Client: The target is the small ribosomal subunit protein bS6, from bacteria.

Target sequence: MIIERRCRMHKYEAMVIVKPDLSDEDKKILFKQIDDAIVKNGGQITQSGVWAERRKLYFPIKKFMEGIYYLSAFTAPAAAVKEVRSIFRINENILRVLFTRMDN

Starting nanobody, numbered sequentially: EVQLVESGGGQVETGGSLRLSCQASGSISGIFLMAWFRQRPGKEREFVATIVISDGETTYGSSVKGRFTISRDNAKSTVYLQMNSLKPEDTAVYYCYALSPYGDSWGQGTQVTVSS

Structure prediction before any mutation:
């Protein structure tokens, strides 16, 4: 049933690594945009926040050697993760996004 | 917390091959990625290779691309580094790394020595 697939919610976590040189105001705006994108695509945020404020990237990304790690825990249908990933990939202030599914 | 144990290091001649293994245990559900780093004598720890657990995407450092291959065992929580065409410059302690929502983890390291 299409309804069952769209209504089945899974627990996810997204690690969103962002540029380290953003102002405090631009960081707040970006973090809100991240959470809003998850919610607009059918997700429900259970917890979110800065996981590390300035952490060395052991994997260099776009010339950056450090980044801010923002972690968002949410529930969502599986289709939402594809849409949210696409939104994050085109944001020039987001260096990397990693998703993982936390439930069985 | 994730625990990582490396194995497979040793001594090999220039041009030789080795395969490193890293077994993850503990809170391994939710790992975002696993990686290999190395620390050459007198140098800072440097990136070697990563694998994203969700989709298998890999990335390599420029000095090892084409010679090293990172892979994982789907049935086991083990990541491998196949090192071919080894050079004396590859002599280093190789470390396994994992990133999860609960923190990052490092293995103890395994020594690889490539003789001239």
């Amino acid at each position: 049933m299409i309804i069952e697939r769209r209504c089945r919610m899974h627990k996810y976590e997204a690690m969103v690594i962002v540029k380290p040189d953003l102002s405090d105001e631009d960081k707040k705006i970006l973090f809100k945009q991240i959470d809003d994108a998850i919610v607009k695509n059918g997700g429900q945020i259970t917890q979110s926040g800065v996981w590390a404020e300035r952490r060395k990237l052991y994997f260099p990304i776009k010339k950056f050697m450090e980044g801010i790690y923002y972690l968002s825990a949410f529930t969502a249908p599986a289709a939402a993760v594809k849409e949210v990933r696409s939104i994050f990939r085109i944001n020039e202030n987001i260096l990397r996004v990693l998703f993982t599914r936390m439930d069985n | 917390e994730v625990q990582l144990v490396e194995s497979g290091g040793g001594q090999v001649e220039t041009g030789g091959s080795l395969r490193l293994s890293c077994q993850a245990s503990g809170s391994i559900s939710g790992i975002f990625l696993m990686a290999w780093f190395r620390q050459r004598p007198g140098k800072e720890r440097e990136f070697v290779a990563t694998i994203v657990i969700s989709d298998g995407e890999t990335t390599y450092g420029s000095s090892v691309k084409g010679r090293f291959t990172i892979s994982r065992d789907n049935a086991k929580s083990t990541v491998y580094l196949q090192m071919n065409s080894l050079k004396p410059e590859d002599t280093a302690v190789y470390y396994c790394y994992a990133l999860s929502p609960y923190g990052d983890s490092w293995g103890q390291g395994t020594q690889v020595t490539v003789s001239s």

Consultant: Every structure and outcome here comes from a computer prediction, with nothing measured in a lab.

Client: What happens when the binder's Ser29 goes to Tyr, Thr50 to Ala and Pro101 to His?

Consultant: The variant is predicted to bind better and becomes the running best. In CDR1, where serine had no steady partner, Tyr29 meets target Met102 and Asn104, hydrogen bonding to the latter. Ala50 in CDR2 trades target Phe59 for Tyr58. His101 in CDR3 leaves target Met102, keeps the backbone bond to Trp51 and adds a hydrogen bond to Glu13, which proline cannot donate. The new bonds may explain the gain.

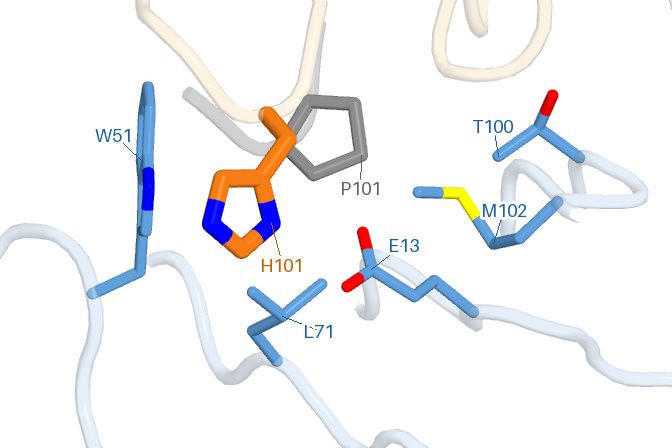
Pro101 to His near target Glu13 and Trp51, with the old side chain gray, the new orange and target residues blue. Each close-up shows one of several predicted models, with close polar atoms joined by dashes; the text goes by what most predictions agree on, which may be fewer bonds.

Client: And Tyr29 to Phe, Phe32 to Trp and Ala50 to Val?

Consultant: Predicted affinity is lower. Trp32 in CDR1 adds target Leu71 and Val50 regains target Phe59, but Phe29, lacking a hydroxyl, loses the bond to target Asn104. Binder His101 also loses its bond to target Trp51. Extra bulk apparently fails to compensate.

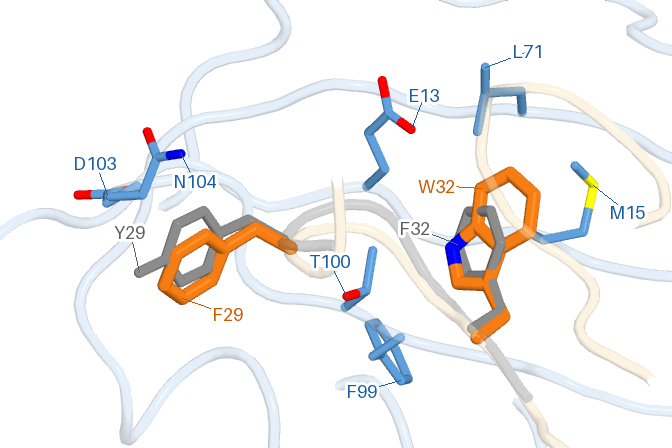
Phe32 to Trp and Tyr29 to Phe, with target Glu13, Met15, Leu71 and Asn104.

Client: What about Ile28 to Leu and Ser100 to Thr?

Consultant: The calculation favors this pair, so both swaps stay. Leu28 only grazes target Thr100, and binder position 100 still just brushes target Trp51. The benefit may be indirect: binder Tyr29 now rests against target Arg101, and binder Gly30 bonds to that residue backbone to backbone.

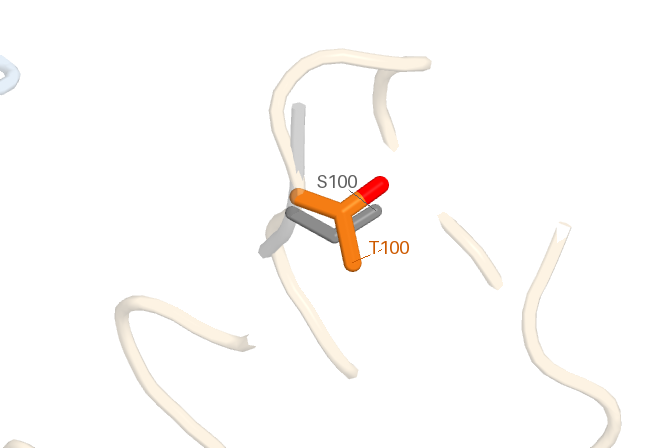
The binder's Ser100 to Thr, with no target residue close enough to draw.

Client: How about Tyr29 to Phe, Val52 to Ile and His101 to Val?

Consultant: This variant is predicted to bind worse. Phe29 adds target Asn104, and Ile52 in CDR2 keeps valine's contact with target Leu98. Nonpolar Val101, however, loses the hydrogen bonds to target Glu13 and Trp51, a plausible cost.

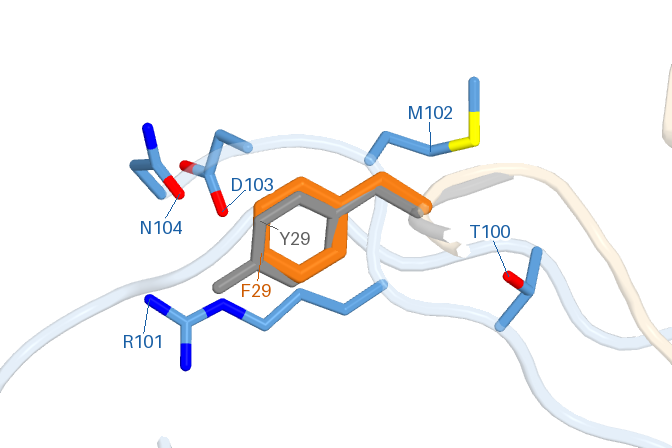
Tyr29 to Phe beside target Arg101, Asp103 and Asn104.

Client: What do Phe32 to Thr and Glu57 to Tyr do?

Consultant: Predicted affinity falls sharply, and no reliable pose emerges. Phe32 was nestled among target Glu13, Ala14, Met15, Leu71, Leu98, Phe99 and Thr100, a largely hydrophobic patch that threonine is probably too small to cover. Tyrosine also removes the charge that paired CDR2's Glu57 with target Arg89.

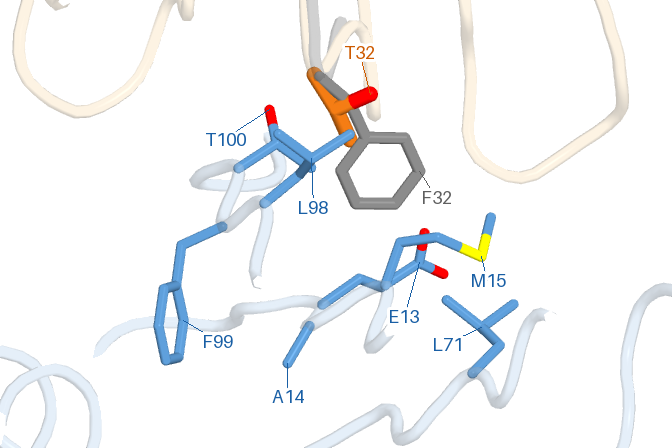
Phe32 to Thr, laid onto the earlier pose, near target Met15, Leu71 and Leu98.

Client: And Leu28 to Thr, Tyr29 to Ser and Val52 to Ala?

Consultant: Predicted binding is about the same, so the running best stands. Thr28 has no steady partner, and Ala52 scarcely reaches target Leu98. Tyrosine's packing on target Arg101 and Asp103 disappears, as do binder Gly30's backbone bonds, but Ser29 makes a backbone bond to target Thr100, perhaps compensating.

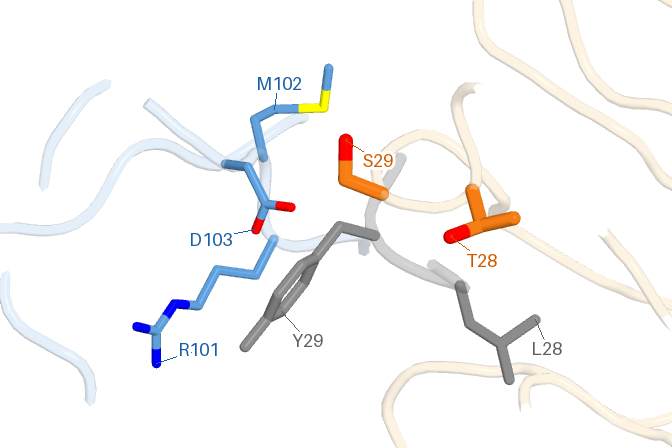
Tyr29 to Ser and Leu28 to Thr near target Arg101, Met102 and Asp103.

Client: What about Leu33 to Arg, Val52 to His and Tyr97 to Phe?

Consultant: The calculation strongly disfavors them and cannot place the binder confidently. Leu33 in CDR1 had no steady contact, and Tyr97 in CDR3 only skimmed target Arg55. Arg33 and His52 may bring too much polar bulk near target Leu98, where valine sat.

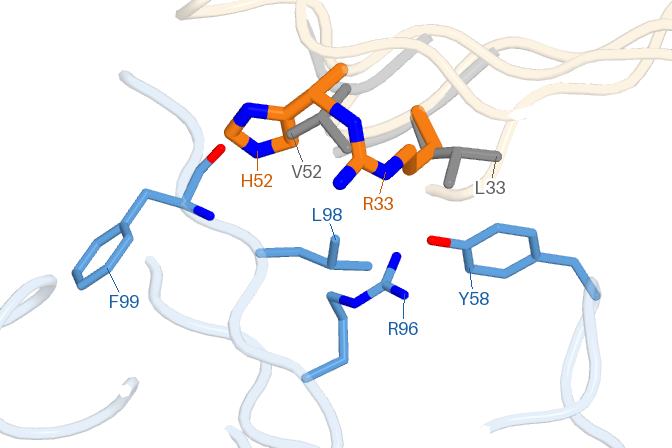
Leu33 to Arg and Val52 to His, laid onto the earlier pose, near target Tyr58, Arg96 and Leu98.

Client: Suppose Val52 goes to Phe, His101 to Tyr and Asp104 to Asn?

Consultant: That variant is predicted to bind far worse, with no dependable pose. Larger rings may crowd target Leu98 and Glu13, the former partners of Val52 and His101. Neutral Asn104 also cannot keep CDR3's salt bridge to target Arg55.

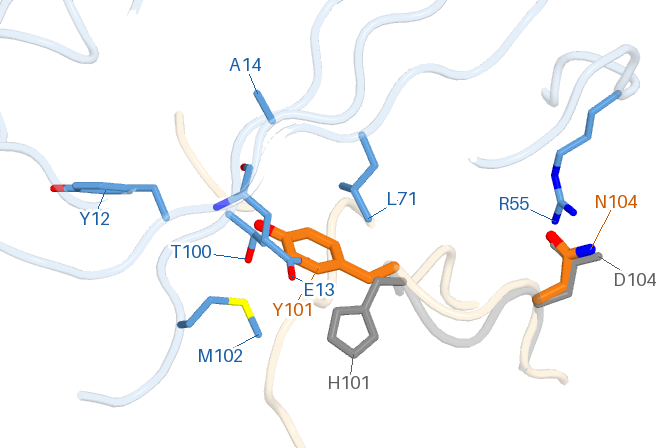
His101 to Tyr and Asp104 to Asn, laid onto the earlier pose, near target Glu13 and Arg55.

Client: How do Leu99 to Phe, Thr100 to Ser and His101 to Pro fare?

Consultant: Predicted affinity drops. Phe99 lies against target Met15, Trp51, Arg55, Tyr69 and Leu98, where leucine made only glancing contact, and Ser100 changes little. But Pro101 gives up the hydrogen bond to target Glu13, and binder Phe32 loses target Glu13 and Leu71, which may outweigh the added packing.

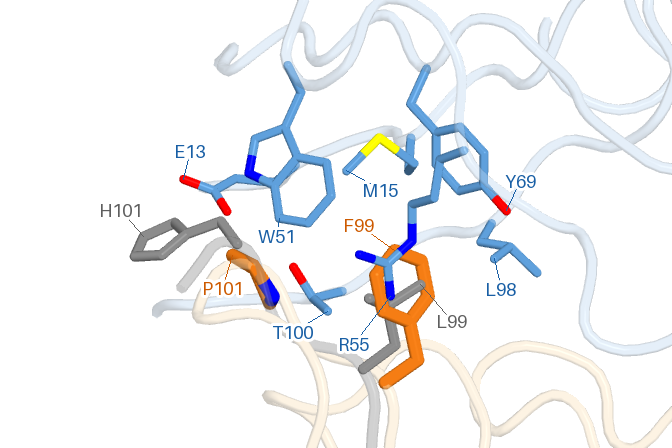
Leu99 to Phe and His101 to Pro, with target Glu13, Met15, Trp51 and Tyr69.

Client: And Leu33 to Phe, Val52 to Ala and Tyr102 to Arg?

Consultant: These are favored by the calculation and give a new running best. Phe33 reaches target Leu98, which leucine did not, while Ala52 withdraws from it. The ring may take over that hydrophobic contact as its neighbor shrinks. Arg102 in CDR3, like tyrosine, only grazes target Trp51.

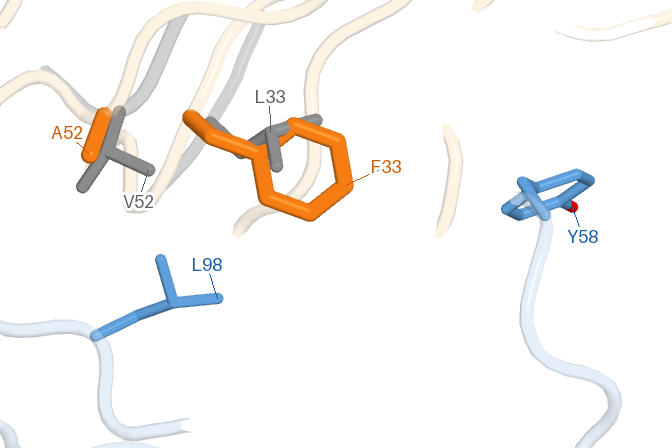
Leu33 to Phe and Val52 to Ala near target Tyr58 and Leu98.

Client: What about Tyr29 to Asp and Gly30 to Leu?

Consultant: Predicted affinity is much lower. Asp29 loses the ring's packing along target Arg101, Asp103 and Asn104. Leu30 touches target Met102 but forfeits glycine's backbone bonds to target Thr100 and Arg101, and binder Ile31 loses its bond to target Thr100. A side chain here may hold the backbones apart.

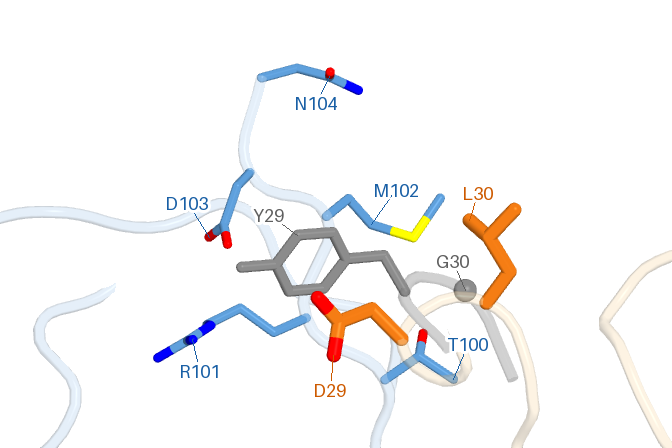
Tyr29 to Asp and Gly30 to Leu beside target Thr100 through Asn104.

Client: And Ala52 to Ile, Thr100 to Ser and His101 to Val?

Consultant: The variant is predicted to bind much worse. Ile52 restores packing on target Leu98 but may crowd binder Phe33, while Ser100 remains peripheral. Val101 keeps the backbone bond to target Trp51 and gains Leu71, yet its side chain cannot hydrogen bond to Glu13.

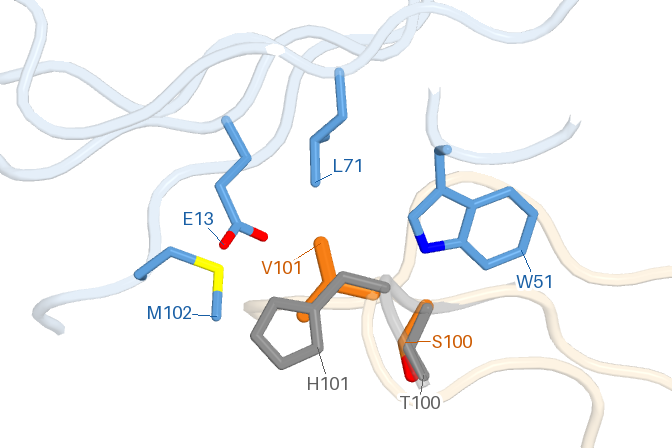
His101 to Val and Thr100 to Ser near target Glu13, Trp51 and Leu71.

Client: What comes of Tyr29 to Ala and Phe33 to Arg?

Consultant: They are heavily disfavored by the calculation, leaving the pose uncertain. Alanine removes the ring lying along target Arg101, Asp103 and Asn104. Since an earlier variant tolerated Ser29, the likelier problem is arginine's charge replacing phenylalanine against target Leu98.

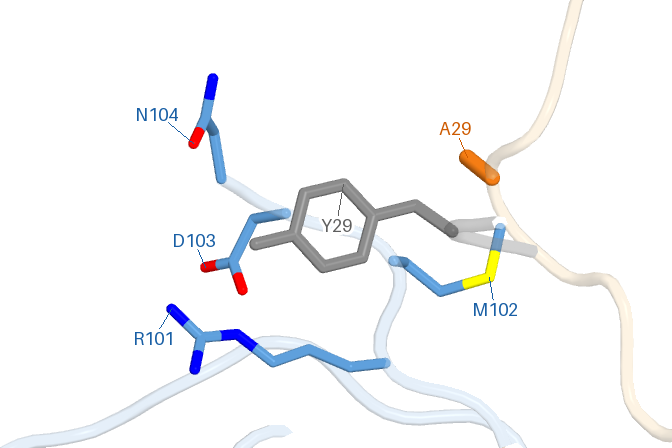
Tyr29 to Ala, laid onto the earlier pose, beside target Arg101 through Asn104.

Client: How about Gly30 to Phe, Ile31 to His and His101 to Asn?

Consultant: Predicted binding is far worse. Asn101 preserves histidine's bonds to target Glu13 and Trp51, which points suspicion at CDR1. There Phe30 meets target Met102, but both 30 and 31 lose their backbone bonds to the target.

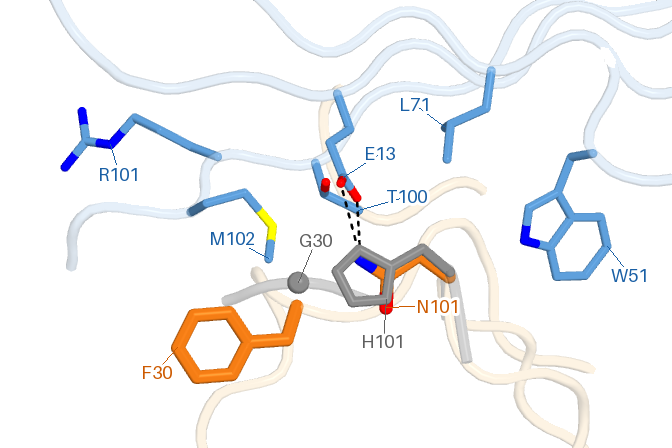
His101 to Asn and Gly30 to Phe, with target Glu13, Trp51, Arg101 and Met102.

Client: And Phe32 to Leu, Ala52 to Ser and Asp55 to Tyr?

Consultant: Predicted affinity plunges, and no trustworthy pose remains. Leucine may underfill the ring's patch around target Met15, serine adds polarity near target Leu98, and tyrosine removes the charge linking CDR2's Asp55 to target Arg85 and Arg89. Any of these could contribute.

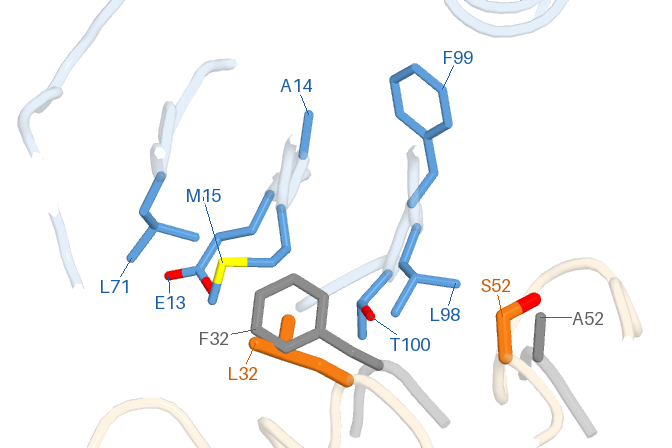
Phe32 to Leu and Ala52 to Ser, laid onto the earlier pose, near target Met15, Leu71 and Leu98.

Client: What about Thr59 to Trp, Leu99 to Glu and Asp104 to Tyr?

Consultant: The calculation strongly disfavors this set. Trp59 in CDR2 stays against target Phe59 but drops threonine's hydrogen bond to Arg96. Tyr104 has no steady partner, and Glu99 takes over the salt bridge to target Arg55. That charge may sit poorly where leucine skimmed target Trp51 and Tyr69.

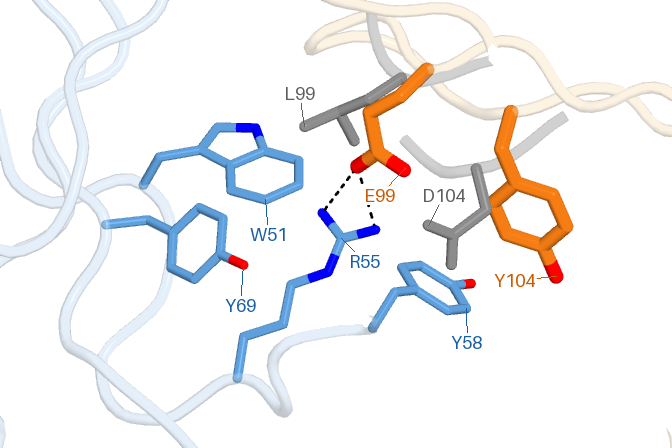
Leu99 to Glu and Asp104 to Tyr, with target Trp51, Arg55, Tyr58 and Tyr69.

Client: And Phe32 to Asn with Tyr97 to Met?

Consultant: This pair is predicted to bind far worse, without a credible pose. Small, polar asparagine seems ill suited to the patch Phe32 covered, though replacing Tyr97, which lay against target Tyr58, may also matter.

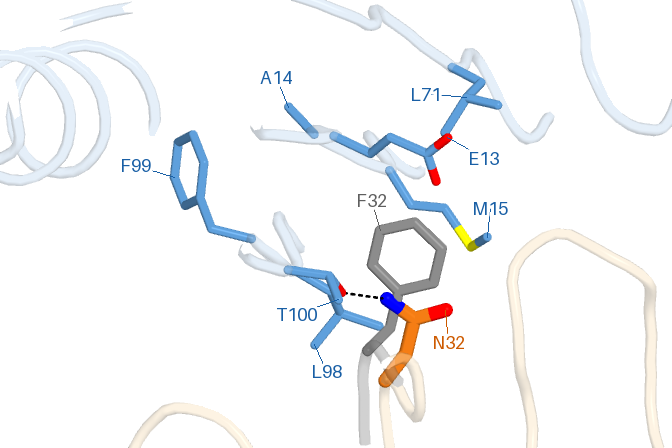
Phe32 to Asn, laid onto the earlier pose, near target Met15, Leu71 and Phe99.

Client: How do Ala52 to Ile, Ser54 to Pro and Thr100 to Ser fare?

Consultant: Predicted affinity is far lower. Ile52 and Ser100 make only faint contact, like their predecessors. Pro54 in CDR2 touches target Phe99 and Thr100 but loses serine's hydrogen bond to Arg85, and binder Asp55 stops packing against that arginine. Proline may distort the loop.

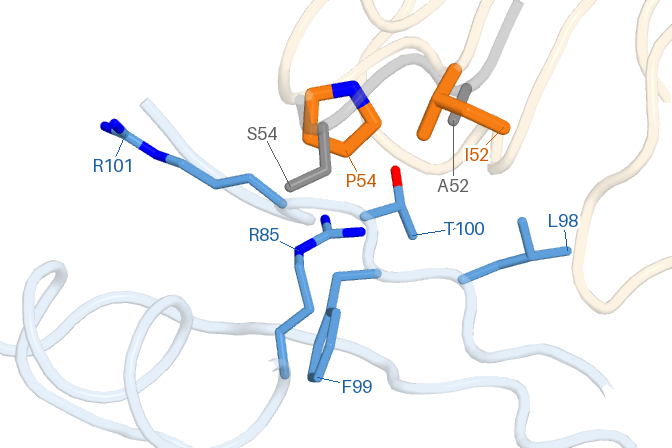
Ser54 to Pro and Ala52 to Ile near target Arg85, Leu98 and Phe99.

Client: And Gly30 to His with Phe33 to Tyr?

Consultant: They are predicted to bind much worse. Tyr33 adds target Tyr58 and Phe59 to its Leu98 contact. His30 reaches target Met102, but the backbone bonds from binder positions 30 and 31 vanish, and a new one from Tyr29 apparently cannot replace them.

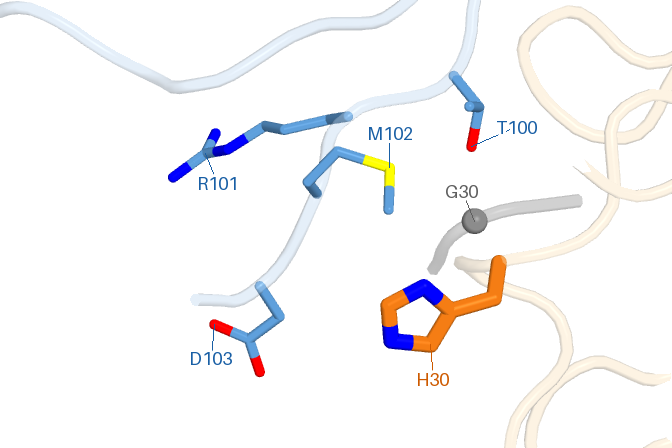
Gly30 to His beside target Thr100 through Asp103.

Client: Which design is best overall?

Consultant: The one carrying Leu28, Tyr29, Phe33, Ala50, Ala52, Thr100, His101 and Arg102. It is predicted to bind far better than the start, with a confidently modelled interface.

Its sequence: EVQLVESGGGQVETGGSLRLSCQASGSLYGIFFMAWFRQRPGKEREFVAAIAISDGETTYGSSVKGRFTISRDNAKSTVYLQMNSLKPEDTAVYYCYALTHRGDSWGQGTQVTVSS

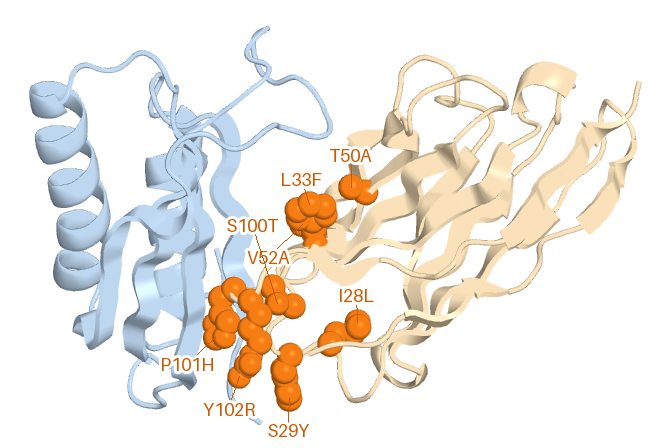
The whole final complex, target pale blue and binder pale orange, with side chains that differ from the start as orange spheres.

Client: What does this target want from a binder?

Consultant: The predictions favor a CDR1 lying close along target Thr100 and Arg101, with binder Gly30 and Ile31 bonding through their backbones. Binder Phe32 covers the hydrophobic patch around target Met15 and Leu71, and Phe33 meets target Leu98 beside a small residue at 52. Framework Phe37 and Phe47, with Tyr97, supply rings against target Tyr58.

Around that core, they favor binder His101 bonding to target Glu13, binder hydroxyls at 54 and 59 for target Arg85 and Arg96, and binder acids at 55, 57 and 104 facing target Arg85, Arg89 and Arg55.

They disfavor variants that add bulk at 30, replace Phe32, put arginine at 33 or remove those polar partners. Because the swaps come in groups, these preferences remain inferences.